User: The target is a restriction endonuclease from Streptomyces lonarensis, or possibly one domain of it, and the binder is a nanobody.

Target sequence: MSPTAFEEACAELLVRDGFLDVRRVGGSGDLAADVLARDGEGRRVVVQCKRYLSPVGSGHLQRFNGTAVPEHGADLAVMVGLSGFTAPARAFAARHGIALVGDEELARWAVGTPLRAVLARPPDGGG

Starting nanobody: QVQLQESGGGLVQAGGSLRLSCAVSGSVSRIFLLGWYRQAPGKQREFVASIERDGSTNYRDSVKGRFTISRDNAKNTVYLQMNSLKPEDTAVYYCNAVLKDTSGGIVYTHYWGQGTQVTVSS

In silico complex, binder last:
């Protein structure tokens, strides 16, 4: 699966989940955003997709943090990492409110669990 | 381009049922996803249900088990069967079609019907 195909798959999952105004912003100069959308509350969702064979490092999170709000107006910044994230990347994301979809989250998302549930603990599934 | 026309809305008592219909015309073979959204006064439009080309369905958690989306390809019609209705289901319900446009980047364009009012009284 190419990086472009990976971004398209993420966009299609957002459409499946009921997000609006979904678009893949391809090409050079996209300032660290691959997919844009709006959720059901009108919030801007900015997604960056990393199709790396190894876990995504904190440098990528730092760059994304610097562009998601000022360049794209993100209310929710999400990074998708096909092979997950390093511990420093996860720590950075937690400090700065970046939602992470690693390999385990992506597997659940792909088979039918909506993104909101993937990123949040269901009340009855609190264990 | 597609055109969408909803019908089947109305007033119903809590616990009752309604079946919404949406007639779809135009470039129907190009539809990526069909679905239903709803909007209550003073609230944002929210996703209710969708059905993919392969028949796979997706639901908002609050309606799962009570609402069923289906389609009839011969009639180009999508349905929403709403059972066990609650006052909080009161809203204008919108039929939605999503087409994938690849002429520049990739954009998922939503086409909307005019909406049909569903009112659930307690």
């Amino acid at each position: 699966m190419s990086p472009t195909a990976f971004e398209e798959a993420c966009a299609e999952l957002l459409v499946r989940d009921g997000f609006l105004d979904v678009r893949r912003v391809g090409g050079s100069g996209d300032l660290a955003a691959d997919v844009l959308a709006r959720d059901g509350e009108g919030r801007r969702v900015v997604v960056q997709c990393k199709r790396y064979l190894s876990p995504v490092g904190s440098g990528h999170l730092q760059r994304f943090n610097g562009t998601a709000v000022p360049e794209h107006g993100a209310d929710l910044a999400v990074m998708v990492g096909l092979s997950g994230f390093t511990a420093p990347a996860r720590a950075f994301a937690a400090r700065h409110g970046i939602a992470l979809v690693g390999d385990e989250e992506l597997a659940r998302w792909a088979v039918g669990t909506p993104l909101r549930a993937v990123l949040a603990r269901p009340p009855d599934g609190g264990g | 381009q597609v055109q969408l026309q909803e019908s089947g809305g109305g007033l119903v008592q809590a616990g009752g049922s309604l079946r919404l219909s949406c007639a779809v015309s135009g470039s129907v073979s190009r539809i990526f996803l069909l679905g239903w959204y709803r909007q209550a006064p003073g609230k944002q439009r929210e996703f209710v249900a969708s059905i993919e080309r392969d028949g796979s369905t997706n639901y908002r958690d609050s309606v799962k088990g009570r609402f069923t989306i289906s389609r009839d390809n011969a009639k180009n019609t999508v349905y929403l069967q709403m059972n066990s209705l609650k006052p909080e289901d009161t809203a204008v319900y919108y039929c939605n079609a999503v087409l994938k446009d690849t002429s520049g980047g990739i954009v998922y364009t939503h086409y909307w019907g005019q909406g049909t009012q569903v009112t659930v009284s307690s």

Where does the nanobody sit?

Reply: The modelled site covers a target helix bearing Glu8, Ala11, Glu12, Val15 and Arg16, the following stretch from Gly18 to Arg24, and Glu41. Numbering is sequential along each chain and follows no antibody scheme. Nothing here is measured in a lab: the structures and the effect of each mutation are all computed.

User: So if I introduce Tyr108Glu into the nanobody, does binding go down?

Reply: Yes, predicted binding drops sharply. Tyr108, in CDR3, lies against target Ala11, Glu12, Val15 and Val22, and its backbone hydrogen-bonds to that of Val22. With glutamate, no reliable pose emerges. A negative charge probably suits neither the nonpolar patch nor the acid beside it.

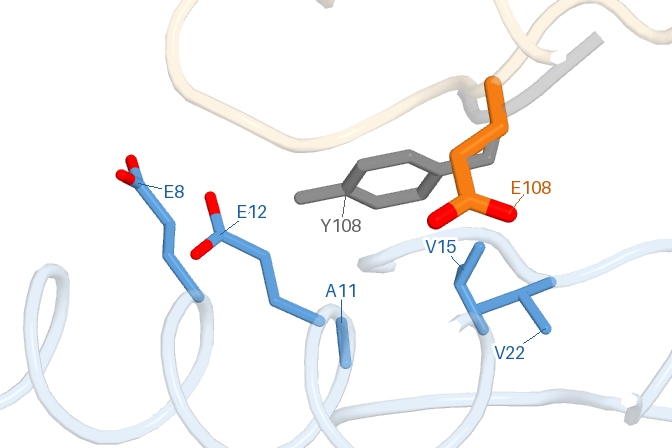
Tyr108Glu is laid onto the earlier pose, with the old side chain gray, the new one orange, and target Glu8, Ala11, Glu12, Val15 and Val22 blue. Only one of the repeated predictions is pictured each time, with dashes for its possible hydrogen bonds; only those that persist from model to model count as bonds in the text.

User: Is Tyr108His likely to hurt the interaction?

Reply: Yes, it is predicted to hurt badly, and the nanobody's placement becomes uncertain. Histidine keeps a ring, but a smaller, more polar one that may cover target Val15 and Val22 poorly.

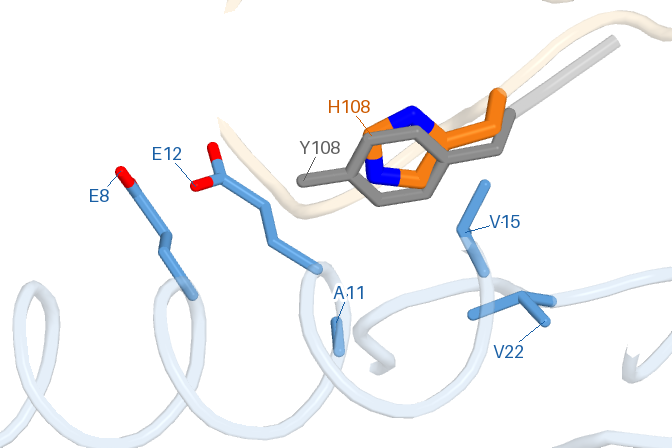
Tyr108His is laid onto the earlier pose beside target Ala11, Glu12, Val15 and Val22.

User: Should Ile106Val be considered a gain-of-binding variant?

Reply: No, predicted binding is about the same. In CDR3, Ile106 touches target Glu8 and Arg24 and makes a backbone hydrogen bond with Arg24. Valine gives up the packing against Arg24 but keeps the rest, which suggests the extra carbon is dispensable. The starting design remains the current lead.

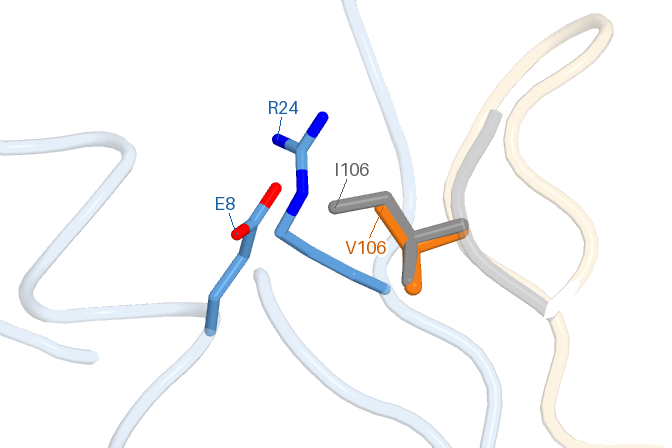
Ile106Val is shown with target Glu8 and Arg24.

User: If I introduce Lys100Asn, does binding go down?

Reply: Yes, computed binding falls steeply. Lys100, also in CDR3, forms salt bridges with target Glu8 and Glu12. Asparagine is short and neutral, so it cannot replace them, which may be why the variant finds no dependable pose.

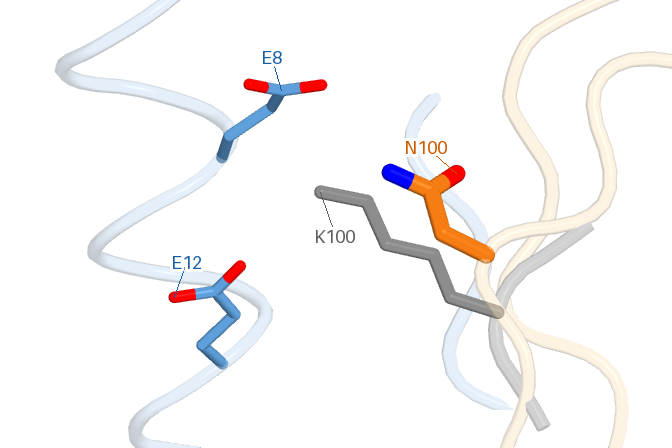
Lys100Asn is shown with target Glu8 and Glu12.

User: Could you tell me whether Tyr108Lys is likely to hurt?

Reply: Yes, the predicted loss is large, with no convincing placement on the target. A positive charge might seem to suit the acidic helix, but flexible lysine probably cannot supply the broad face that tyrosine lays over the target's valines.

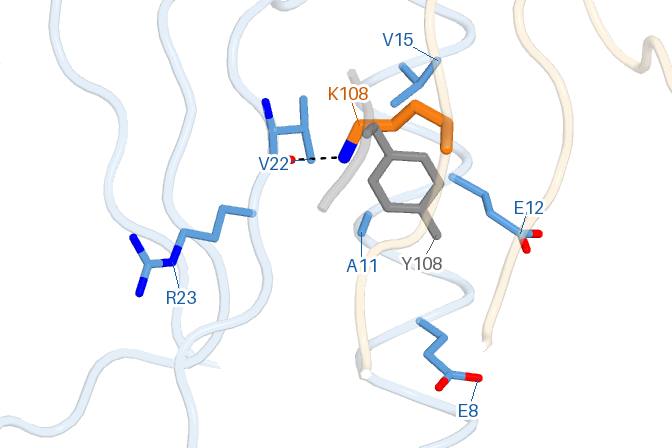
Tyr108Lys appears among target Glu8, Glu12, Val15, Val22 and Arg23.

User: Does Ser50Lys count as a gain-of-binding variant?

Reply: No, it loses much of its predicted binding. Ser50, in CDR2, hydrogen-bonds to the backbone of target Arg16. Lysine leaves the complex poorly defined, perhaps because a long, charged side chain has no room so near the target's main chain.

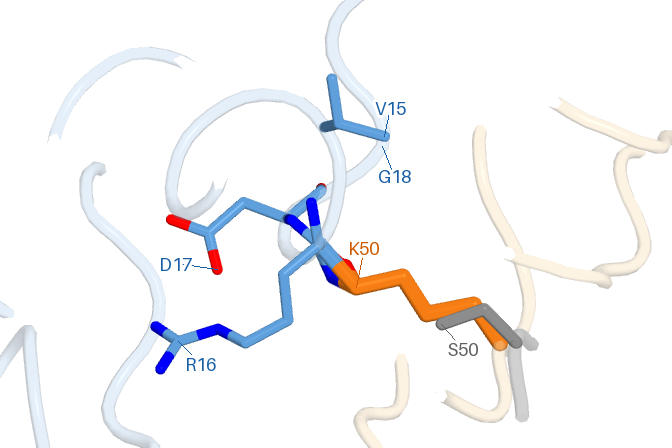
Ser50Lys appears beside target Val15, Arg16, Asp17 and Gly18.

User: And with Tyr108Leu, does binding go down?

Reply: Yes, modelled binding drops heavily, and again no trustworthy pose forms. Leucine is nonpolar like target Val15 and Val22, so hydrophobicity alone seems insufficient. Tyrosine's size, flat ring or hydroxyl may also matter.

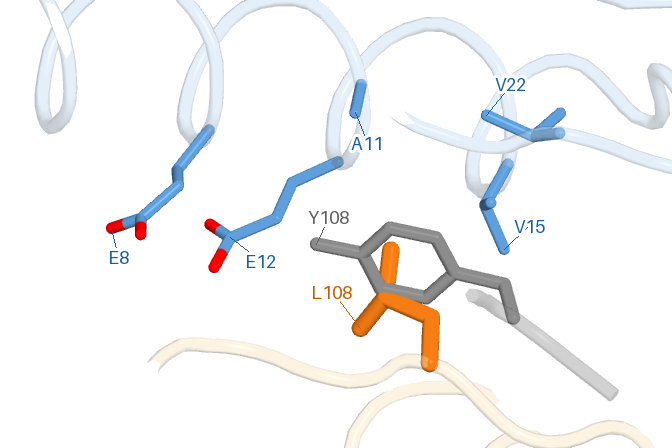
Tyr108Leu is shown with target Ala11, Glu12, Val15 and Val22.

User: Is Asn58Tyr likely to hurt the interaction?

Reply: No, it is predicted to help. This CDR2 position rests against target Arg16 both before and after. The partner is unchanged, but an aromatic ring plausibly offers arginine a wider surface than a small amide does. This variant becomes the current lead.

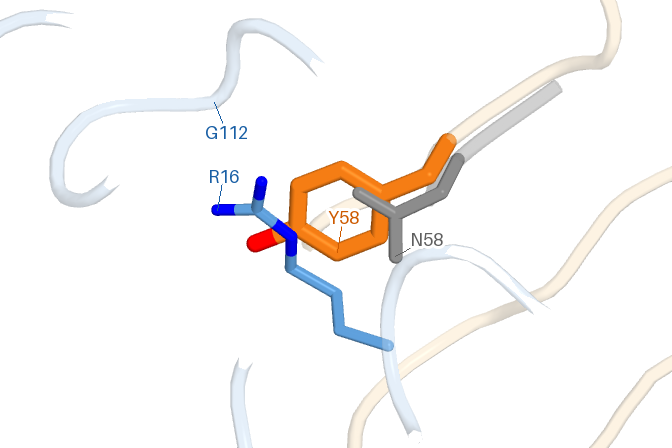
Asn58Tyr is shown with target Arg16 and Gly112.

User: Should His110Asn be considered a gain of binding?

Reply: No, it loses predicted binding. His110, in CDR3, leans on target Leu20, whereas asparagine only grazes Phe19, Leu20 and Asp21. Binder Phe47 also loses contact with target Gly18, and binder Tyr108 loses a hydrogen bond it makes to target Glu12 in the current lead. The smaller residue may let the nanobody shift.

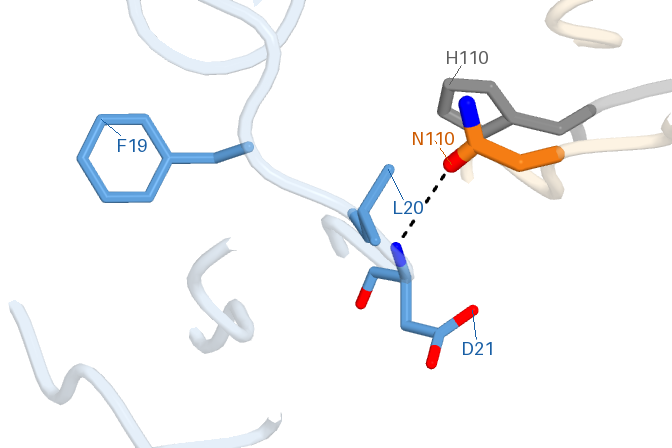
His110Asn appears beside target Phe19, Leu20 and Asp21.

User: If I introduce Phe32Tyr, does binding go down?

Reply: Yes, it drops in the prediction. Phe32, in CDR1, covers target Glu12 and Val15, while tyrosine keeps only Val15. Binder Lys100 stops packing against target Glu8, and the hydrogen bond from binder Tyr108 to target Glu12 disappears. The added hydroxyl may disturb a close fit along the helix.

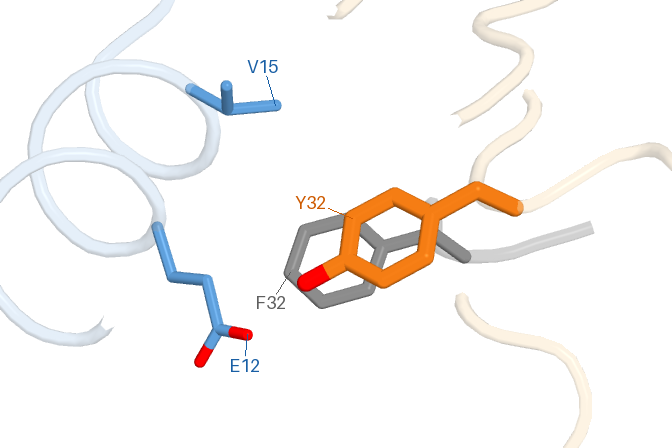
Phe32Tyr is shown with target Glu12 and Val15.

User: Is Glu52Arg likely to hurt?

Reply: No, it is expected to improve binding. In CDR2, Glu52 only brushes target Arg16, and the arginine makes similarly light contact with target Glu12. Binder Tyr58 gains packing against target Gly112 and a hydrogen bond to its backbone, though binder Lys100 loses its contacts with target Glu8, and binder Tyr108 leaves target Ala11. The contacts are mixed, but switching to a positive charge near an acidic helix plausibly helps. The current lead now carries Glu52Arg/Asn58Tyr.

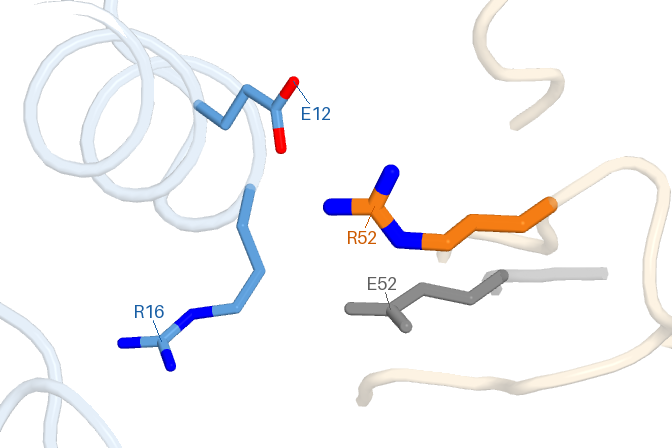
Glu52Arg is shown with target Glu12 and Arg16.

User: Should Leu33Ala/His110Asn be considered a gain-of-binding variant?

Reply: Yes, it gains predicted binding. Leu33, in CDR1, only skims target Val15 in the current lead, and alanine makes no lasting contact. Asn110 now sits against target Leu20, as histidine does. These contacts don't explain the gain. His110Asn alone is unfavorable in an earlier background and Leu33Ala has no separate test, so neither can take the credit. Both join the current lead.

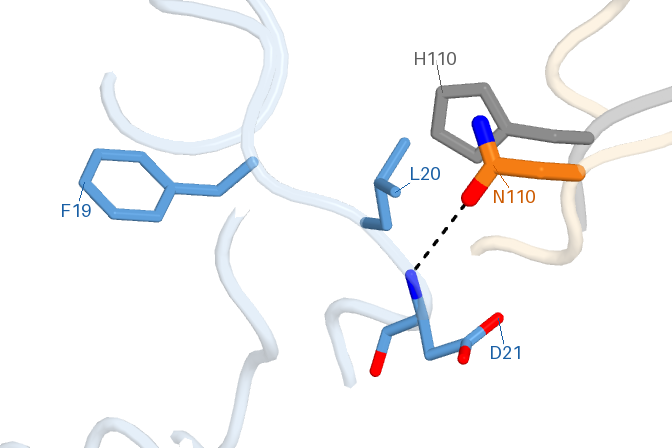
His110Asn is shown with target Phe19, Leu20 and Asp21.

User: If I introduce Tyr108His into this lead, does binding go down?

Reply: Yes, predicted binding again falls sharply. Tyr108 here still covers target Val15 and Val22 and pairs with the Val22 backbone, while histidine gives no reliable pose. The mutations elsewhere apparently do not relax the need for tyrosine.

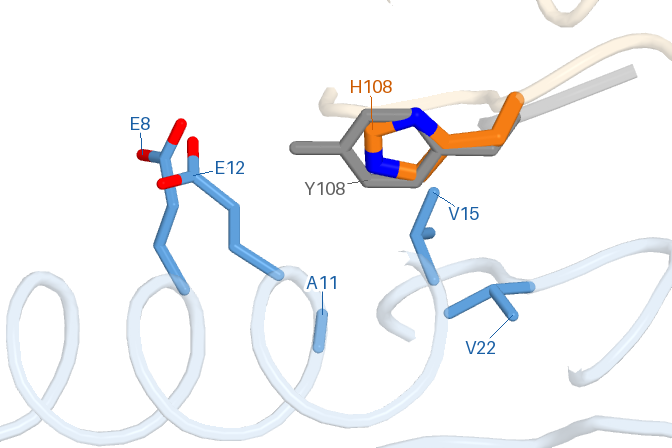
Tyr108His appears among target Ala11, Glu12, Val15 and Val22.

User: Is Val107Leu likely to hurt the interaction?

Reply: Yes, it is predicted to hurt severely. Either side chain at this CDR3 position touches target Arg23, but binder Asn110 loses its contact with target Leu20. That only partly explains so large an effect. Valine's branching near the backbone favors an extended chain, which may help align the backbone hydrogen bonds on either side.

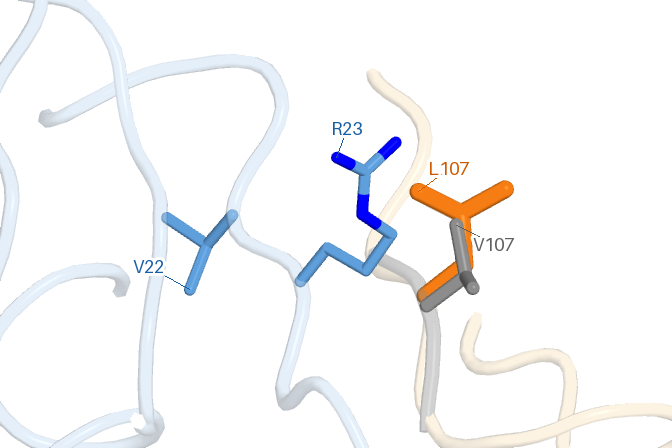
Val107Leu is shown with target Val22 and Arg23.

User: Is Tyr108Ser a gain-of-binding variant?

Reply: No, computed binding is far weaker, and the pose is uncertain. Serine retains a hydroxyl but has no ring, so it probably leaves target Val15 and Val22 uncovered.

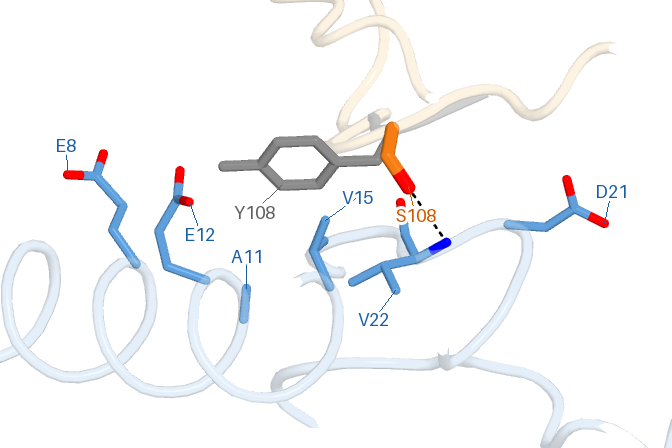
Tyr108Ser appears among target Ala11, Glu12, Val15, Asp21 and Val22.

User: So with Phe32Leu/Tyr58Trp, does binding go down?

Reply: Yes, it drops greatly in the prediction, with no credible placement of the nanobody. Leucine removes the ring lying on target Glu12 and Val15. Tryptophan replaces the tyrosine that contacts target Arg16 and hydrogen-bonds to target Gly112. Either mutation, or both, could be responsible.

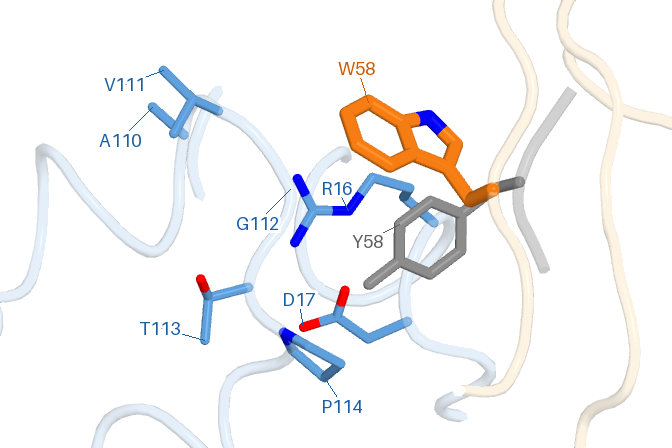
Tyr58Trp is shown with target Arg16, Asp17, Gly112, Thr113 and Pro114.

User: Is Phe32Trp likely to hurt?

Reply: Yes, the expected loss is large. Tryptophan still meets target Glu12 and Val15, so the contacts don't reveal why. Since tyrosine also does worse here, the space may suit nothing bigger than phenylalanine.

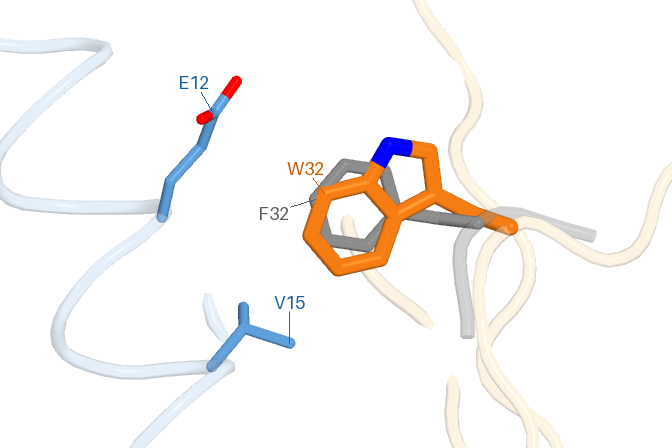
Phe32Trp is shown with target Glu12 and Val15.

User: Should Ile106Arg be considered a gain of binding?

Reply: No, predicted binding is much weaker. Arginine keeps the backbone hydrogen bond with target Arg24, but loses isoleucine's packing against Glu8 and Arg24 and brings its positive charge close to Arg24. Repulsion and lost packing probably outweigh the new contact of binder Arg52 with target Arg16 and a new hydrogen bond from binder Tyr108 to target Glu8.

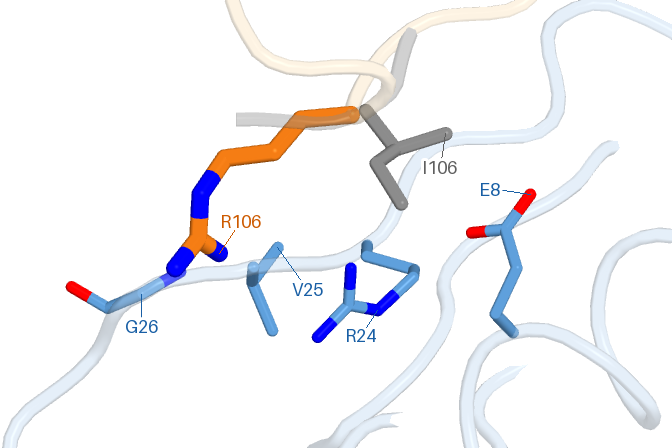
Ile106Arg appears beside target Glu8, Arg24, Val25 and Gly26.

User: Which design is best overall?

Reply: The current lead, Leu33Ala/Glu52Arg/Asn58Tyr/His110Asn, is predicted to bind far better than the start, with a confidently modelled interface. In its final model, binder Arg52 forms a salt bridge with target Glu12, and binder Lys100 once more bridges both target Glu8 and Glu12.

Final nanobody: QVQLQESGGGLVQAGGSLRLSCAVSGSVSRIFALGWYRQAPGKQREFVASIRRDGSTYYRDSVKGRFTISRDNAKNTVYLQMNSLKPEDTAVYYCNAVLKDTSGGIVYTNYWGQGTQVTVSS

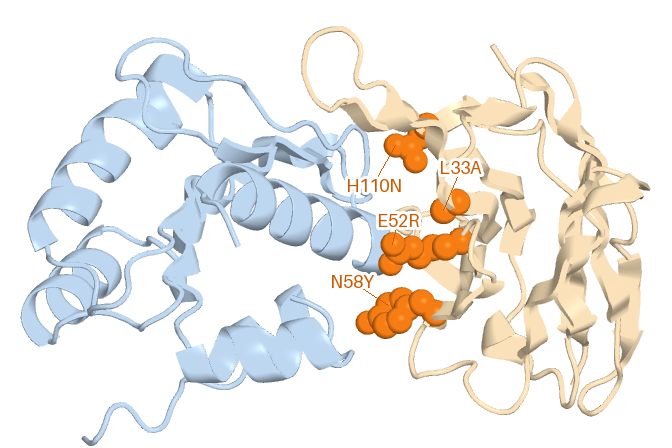
The whole final complex shows the target in pale blue and the binder in pale orange, with side chains that differ from the start as orange spheres.

User: What does this target want from a binder?

Reply: The predictions favor a CDR3 that pairs backbone to backbone with target Val22 and Arg24. Within it, they favor Tyr108 over the target's Val15 and Val22, valine at 107, and isoleucine or valine at 106. The target's Glu8 and Glu12 suit positive partners, here Lys100 and Arg52. Binder Phe32 fits against the helix, and Tyr58 spans target Arg16 and Gly112.

The nanobody's framework also takes part, though these positions are untested: Tyr37, Phe47 and Trp112 gather around target Gly18 and Leu20, and Gln44 meets target Glu41.

The predictions argue against replacing Tyr108 or Lys100, enlarging Phe32, or placing lysine at 50, arginine at 106 or leucine at 107. Asparagine at binder position 110 is favored only in the design that also carries Ala33 and Arg52, so it is best judged in that company.